Interviewer: The target is a DUF488 domain-containing protein from Marinospirillum, possibly a single domain of it: MAYNIVLKRVYQAIETKDGFRLLADRLWPRGFKKDSLNLDLWLPKICPSNALRKKWHDQVLTFDEFSQQYREELSEVEEDLLPLLIAARKGRLTLLSAVKNLEESHLSILKNKVLDLLRQEDRLDKGNEQTSSPCYMNEFNSW

The starting binder is a nanobody, numbered sequentially rather than by an antibody scheme: QVQLQESGGGLVQPGGSLRLSCAASGTTFSLYIMGWYRQAPGKERELVASINNVDNKKYAESVEGRFTISRDNVKNTLYLQMNSLKPEDTAMYYCRDKFLDSWGQGTQVTVSS

Where do they meet?

Designer: The target offers a hydrophobic patch of strand residue Phe20, helix residues Pro83 and Ile86, and terminal Trp143, beside a loop running through Asp40, Leu41 and Trp42. The binder's CDR1 and CDR3 cover the patch, and CDR2 lies along the loop. Structures and outcomes here are all computed: a prediction of the interface, not an experiment, decides each verdict. Every round makes replacements in the binder and is compared with the best design so far, the template.

Interviewer: How does Tyr32His + Asn53Asp fare?

Designer: Binder Tyr32, in CDR1, rests on target Leu41, Leu43 and Pro83, while Asn53, in CDR2, touches Leu41 and hydrogen-bonds to the Trp42 backbone. The pair scores below the template, with no reliable placement. Aspartate lacks asparagine's hydrogen-bond donor, which may matter.

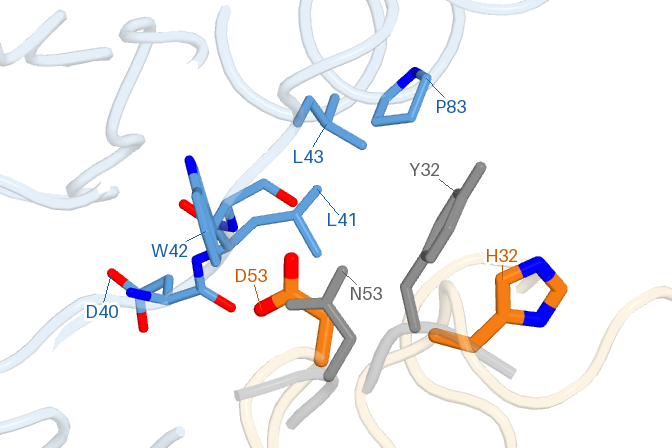
Tyr32His + Asn53Asp overlaid on the earlier pose near target Leu41, Trp42 and Pro83, with old side chains gray, new ones orange and target residues blue. Here and below, any dashes link polar atoms that lie close in one sampled model; some don't hold up in repeat predictions, and the text doesn't count them.

Interviewer: And Asn56Gly + Phe99Asn?

Designer: Asn56, in CDR2, grazes target Asn38 and Leu39; Phe99, in CDR3, lies against Pro83 and Ile86. The calculation disfavors this variant and leaves its position uncertain. A small polar amide probably covers that nonpolar helix surface poorly, though the glycine could contribute.

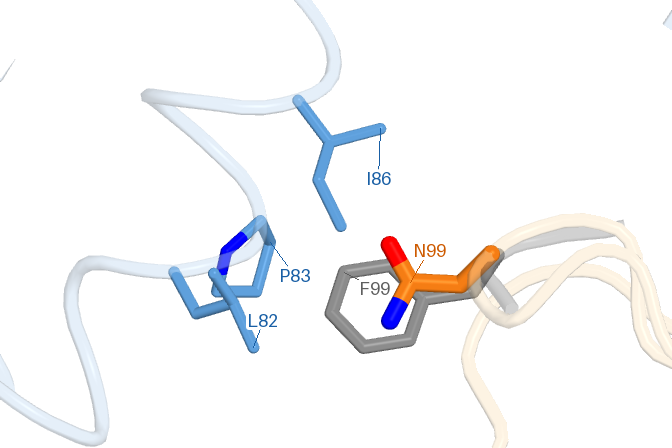
Phe99Asn overlaid on the earlier pose beside target Leu82, Pro83 and Ile86.

Interviewer: What about Asn53Met + Val54Ile?

Designer: Both old residues meet target Trp42, Asn53 through its backbone bond and Val54 through nonpolar contact. The result is computed to be unfavorable, without a dependable pose. Methionine cannot reproduce the amide's hydrogen bond, so it is my likelier suspect.

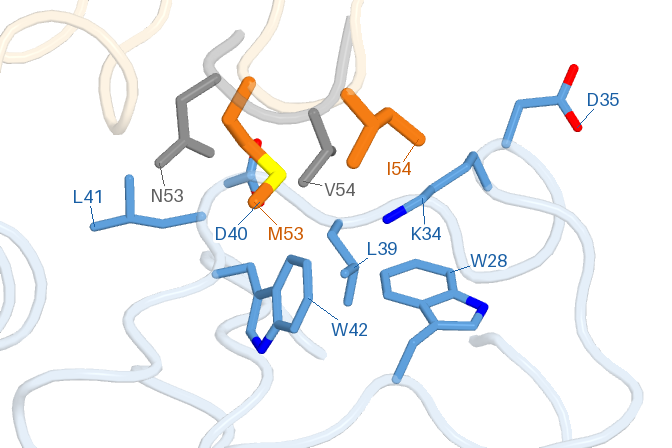
Asn53Met + Val54Ile near target Trp28, Leu41 and Trp42.

Interviewer: What comes of Tyr32Asp + Ser50His?

Designer: Tyr32 covers target Leu41, Leu43 and Pro83, and Ser50, in CDR2, only brushes Trp143. The variant scores about level with the template, which stays. Asp32 keeps just Leu41, and His50 remains marginal. Binder Asn53 loses Leu41, and binder Lys98 approaches the like-charged target Lys90. The contacts don't explain why this costs so little.

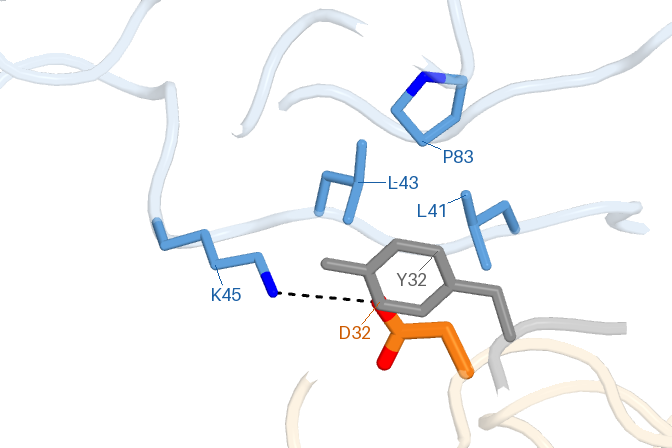
Tyr32Asp beside target Leu41, Leu43 and Pro83.

Interviewer: Take Ile33Met + Asn52Ser.

Designer: Ile33, in CDR1, sits against target Phe20 and Trp143. Asn52, in CDR2, touches Asp40 and hydrogen-bonds to the backbone of Leu39 and Asp40. This scores below the template and has no trustworthy pose. Serine may be too short to make the same bonds.

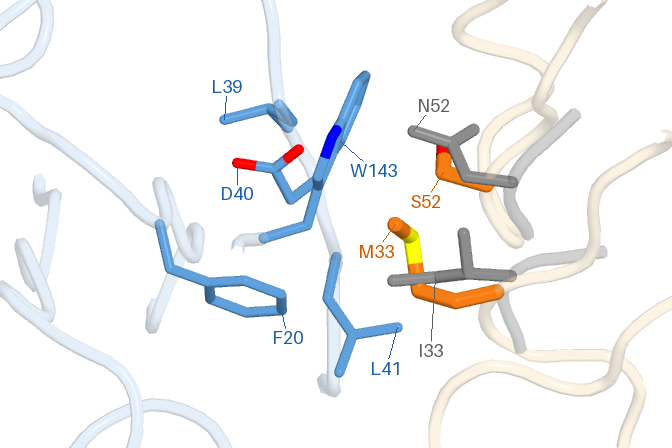
Ile33Met + Asn52Ser near target Phe20, Leu39, Asp40 and Trp143.

Interviewer: And Ile33Tyr + Val54Ile?

Designer: Ile33 contacts target Phe20 and Trp143, and Val54 contacts Trp42. The calculation favors the pair, which becomes the template. The pose shifts: Tyr33 keeps the old partners and hydrogen-bonds to Asp40, while Ile54 also reaches Trp28 and Lys34. Binder Lys58 gains a hydrogen bond to Asn38, and Phe99 gains Leu41. Fuller coverage probably helps, but neither replacement earns the credit alone.

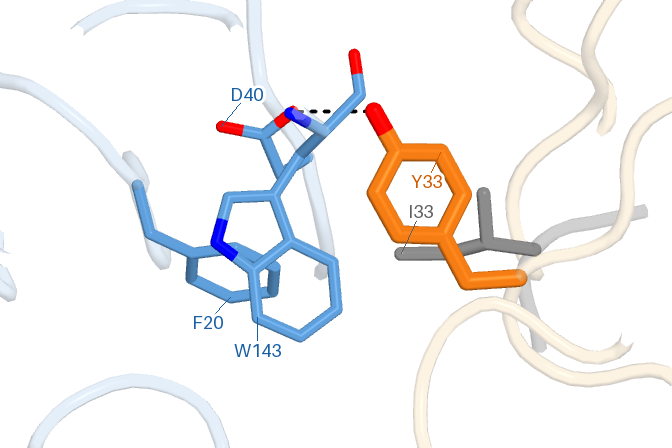
Ile33Tyr beside target Phe20, Asp40 and Trp143.

Interviewer: How about Lys98Asp + Phe99Leu in CDR3?

Designer: Lys98 touches target Trp143, bonds to its backbone, and uses its own backbone to bond to Lys90. Phe99 now spans Phe20, Leu41, Pro83, Ile86 and Trp143. The change is computed to be roughly neutral and is not kept. Both positions lose Trp143, as does Tyr33, and Leu99 also gives up Leu41. Leu99's new backbone bond to Lys90 may compensate, alongside the one Asp98 retains.

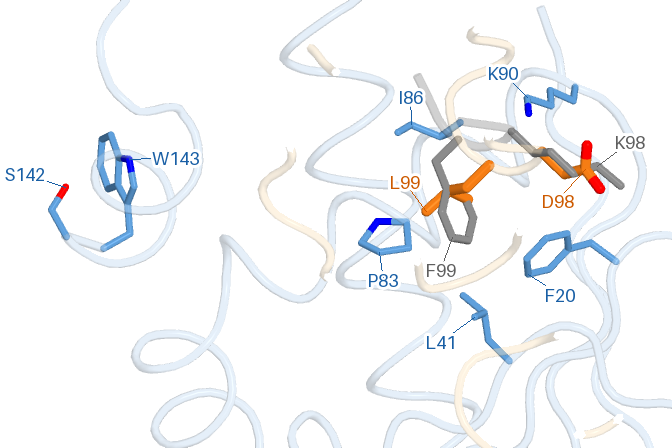
Lys98Asp + Phe99Leu near target Phe20, Ile86, Lys90 and Trp143.

Interviewer: What happens with Tyr33Trp + Asn52Tyr?

Designer: Both old residues hydrogen-bond to target Asp40, with Tyr33 also against Phe20 and Trp143, and Asn52 bonded to Leu39. The variant scores far below the template and cannot be placed reliably. Larger rings may crowd the loop while removing those bonds.

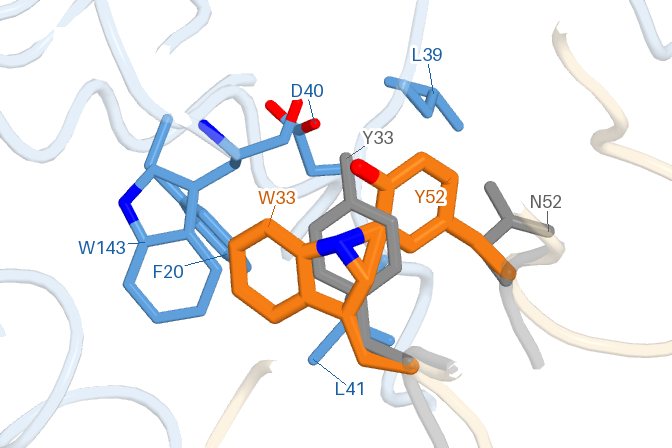
Tyr33Trp + Asn52Tyr overlaid on the earlier pose near target Phe20, Leu39 and Asp40.

Interviewer: And Tyr32Leu + Asn52His?

Designer: In this template Tyr32 touches only target Pro83, and Asn52 holds the Leu39 and Asp40 backbone. The calculation strongly disfavors the pair, and no firm pose emerges. Since position 32 tolerated aspartate earlier, I suspect histidine cannot match the asparagine's geometry.

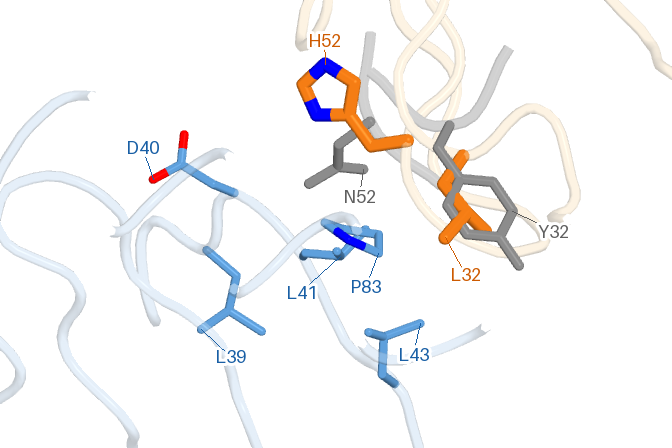
Tyr32Leu + Asn52His near target Leu39, Asp40 and Pro83.

Interviewer: What of Ile54Val + Phe99Tyr?

Designer: Ile54 lies against target Trp28, Lys34 and Trp42, and Phe99 fills the patch around Phe20 and Ile86. This is computed to be highly unfavorable, with an unresolved pose. Valine offers less surface, and tyrosine brings a hydroxyl into nonpolar surroundings; either could be responsible.

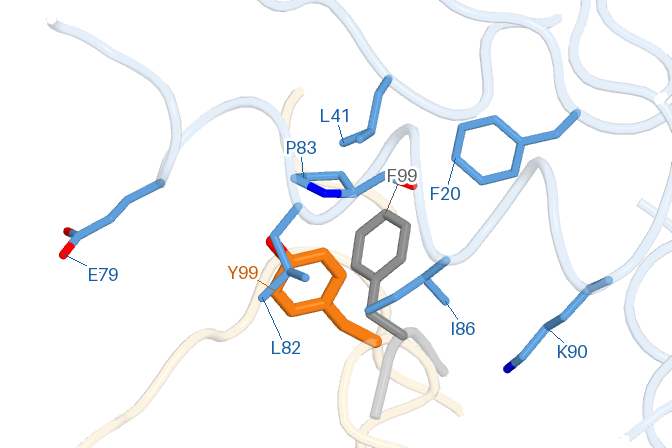
Phe99Tyr among target Phe20, Leu41, Pro83 and Ile86.

Interviewer: Then Tyr33Ile + Phe99Leu?

Designer: Tyr33 bonds to target Asp40, and both rings touch Phe20 and Trp143. The pair scores above the template and replaces it. Ile33 gives up the hydrogen bond but keeps the other contacts and adds Leu41. Leu99 holds Phe20, Pro83 and Ile86 and makes a backbone bond to Lys90, while Asn52 loses its Asp40 bond. Smaller aliphatic groups may fit together better. With position 33 restored, Ile54 is the lasting part of the earlier gain.

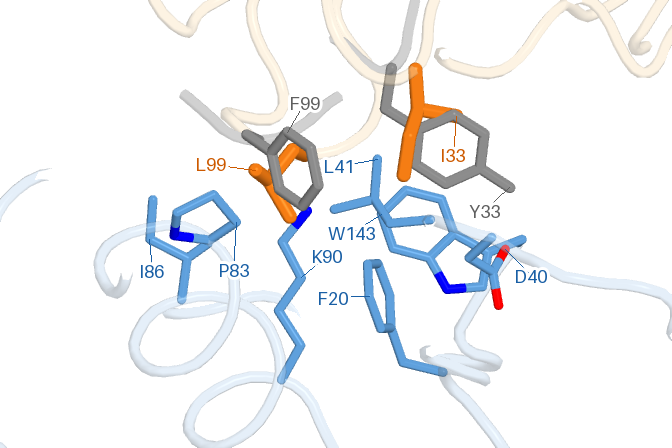
Tyr33Ile + Phe99Leu near target Phe20, Asp40, Leu41 and Ile86.

Interviewer: How does Ile54Leu + Asn56Trp do?

Designer: Ile54 meets target Trp28, Lys34 and Trp42; Asn56 now bonds to the Lys34 backbone and touches Asp35. The variant is heavily disfavored by the calculation, its placement doubtful. Tryptophan may be too bulky there, and leucine's different branching may fit less well.

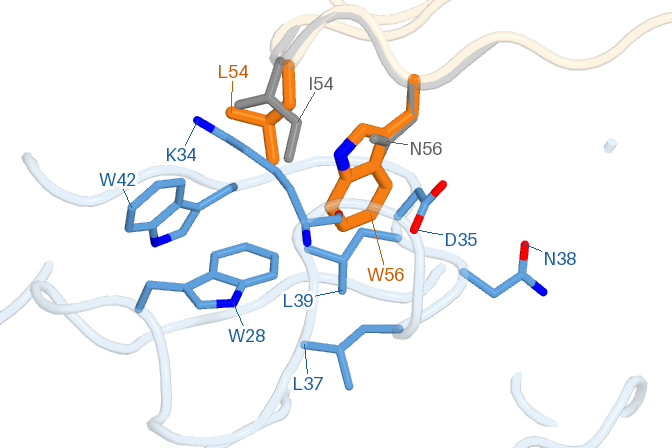
Ile54Leu + Asn56Trp overlaid on the earlier pose near target Trp28, Lys34, Asp35 and Trp42.

Interviewer: And Arg96Leu + Leu100Asp?

Designer: In CDR3, Arg96 sits near the like-charged target Lys90, and Leu100 skims Ile86 and Lys90. This scores below the template. Neither new residue keeps a consistent target contact. Removing a repulsion might be expected to help, so the contacts leave this unexplained.

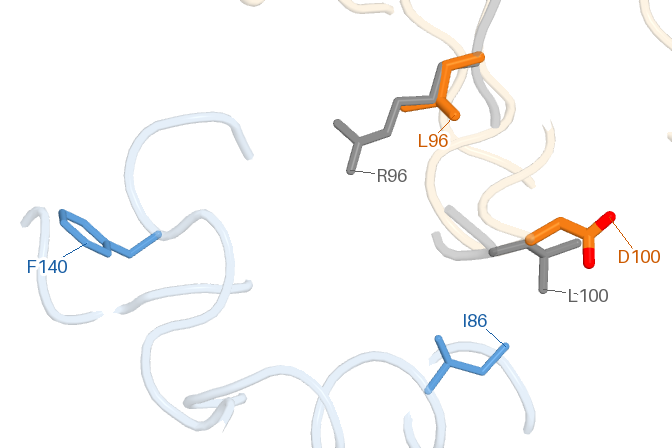
Arg96Leu + Leu100Asp with target Ile86 and Phe140.

Interviewer: What about Asn53Tyr + Ile54Val?

Designer: Asn53 touches target Leu41 and bonds to the Trp42 backbone, and Ile54 covers Trp28, Lys34 and Trp42. The outcome is computed to be very unfavorable, with no convincing pose. Losing the amide and shortening its neighbor plausibly loosens the hold around Trp42.

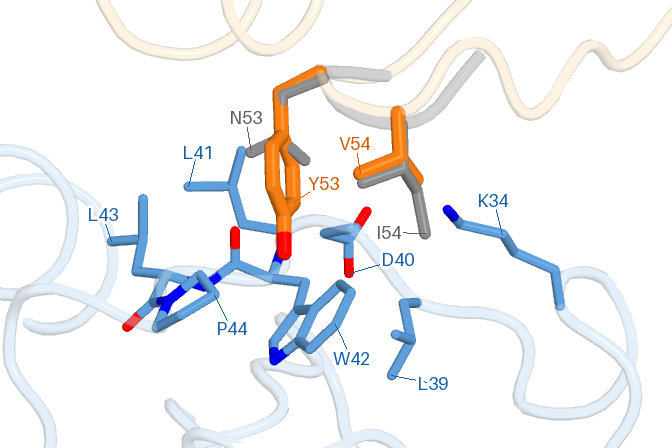
Asn53Tyr + Ile54Val overlaid on the earlier pose near target Lys34, Leu41 and Trp42.

Interviewer: And Asn52Glu + Lys58Leu?

Designer: These CDR2 residues hydrogen-bond to the target loop, Asn52 to the Leu39 backbone and Lys58 to Asn38. The pair scores far below the template and finds no settled position. Both bonds are probably forfeited, and glutamate would put negative charge near target Asp40.

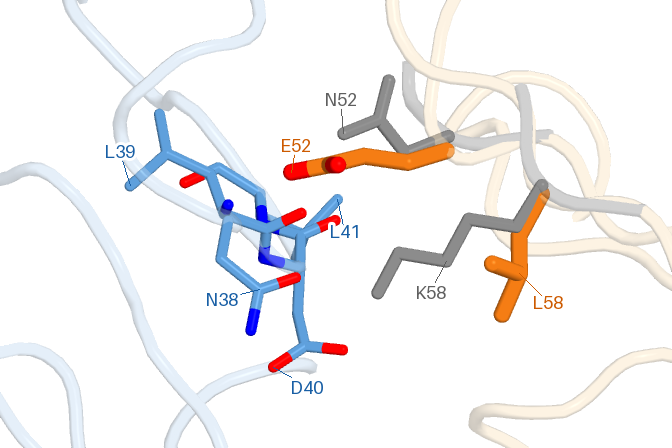
Asn52Glu + Lys58Leu overlaid on the earlier pose near target Asn38, Leu39 and Asp40.

Interviewer: Consider Lys58Asn + Leu99Gln.

Designer: Lys58 bonds to target Asn38; Leu99 contacts Phe20, Pro83 and Ile86, with its backbone bonded to Lys90. The calculation disfavors this by a wide margin. Asn58 loses regular contact with the target, and Gln99 trades Ile86 for Trp143. The likely costs are shorter reach at 58 and a polar group in the hydrophobic patch.

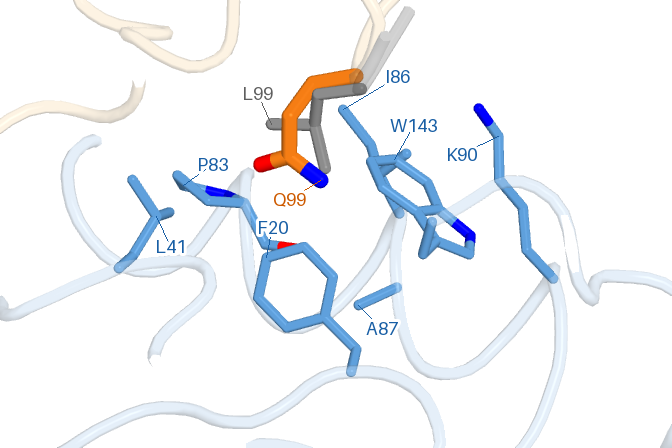
Leu99Gln among target Phe20, Pro83, Ile86 and Trp143.

Interviewer: What does Phe29Val + Leu99Met do?

Designer: Phe29, in CDR1, leans on target Leu82 and Ile86, next to Leu99's partners Phe20, Pro83 and Ile86. The pair is computed to be favorable and becomes the template. Val29 makes no lasting contact, and the backbone bonds from positions 98 and 99 to Lys90 disappear. Met99 keeps the nonpolar contacts and adds Trp143. Its flexible chain may fill the patch better, though its effect is not isolated.

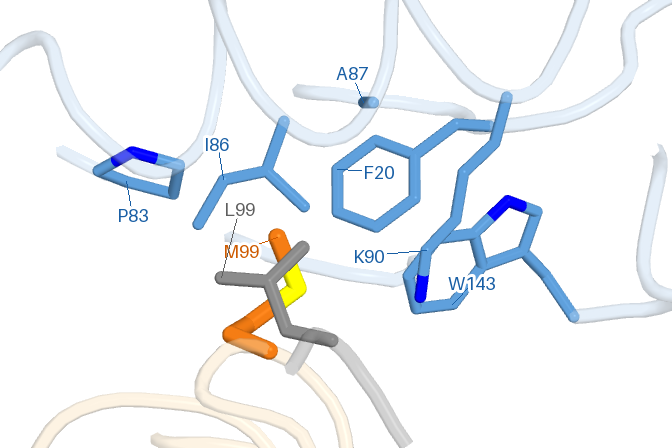
Leu99Met among target Phe20, Pro83, Ile86 and Trp143.

Interviewer: And Lys57Thr + Met99Leu?

Designer: Lys57, in CDR2, has no persistent target contact, while Met99 touches Phe20, Pro83, Ile86 and Trp143. The variant scores below the template. Thr57 also stays clear. Leu99 swaps Trp143 for Ala87 and the Lys90 bonds return, but binder Ile33 loses Phe20 and Leu41. This suggests that nonpolar fit outweighs those bonds, although threonine could act indirectly.

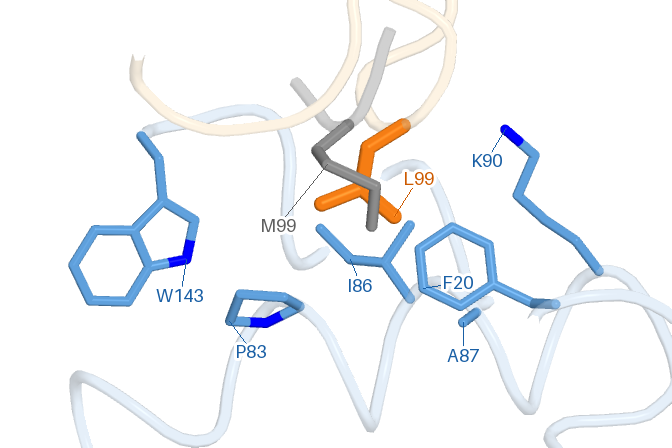
Met99Leu among target Phe20, Ala87, Lys90 and Trp143.

Interviewer: Which design is best overall?

Designer: The one carrying Phe29Val + Val54Ile + Phe99Met, which scores far above the start and has a confidently predicted interface: QVQLQESGGGLVQPGGSLRLSCAASGTTVSLYIMGWYRQAPGKERELVASINNIDNKKYAESVEGRFTISRDNVKNTLYLQMNSLKPEDTAMYYCRDKMLDSWGQGTQVTVSS

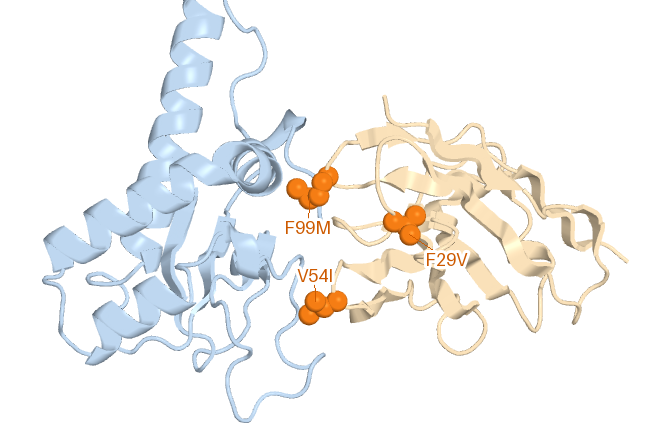
The final complex, with the target pale blue, the binder pale orange and side chains that differ from the start as orange spheres.

Interviewer: So what does this target want from a binder?

Designer: The predictions favor aliphatic side chains on its hydrophobic surfaces: binder Ile33 against target Phe20 and Leu41, Ile54 against Trp28 and Trp42, and Met99 across Phe20, Pro83, Ile86 and Trp143. Along the target loop they favor asparagines at binder positions 52, 53 and 56, which hydrogen-bond to its backbone, and Lys58, which bonds to Asn38 and forms a salt bridge with Asp40 in the final model. Binder positions 29 and 32 appear more forgiving.

They argue against polar groups at 99, against shortening or reshaping Ile54, and against replacing those asparagines or Lys58, especially with bulky rings or, at 52 and 53, acids. Because replacements always came in pairs, each of these preferences is an inference.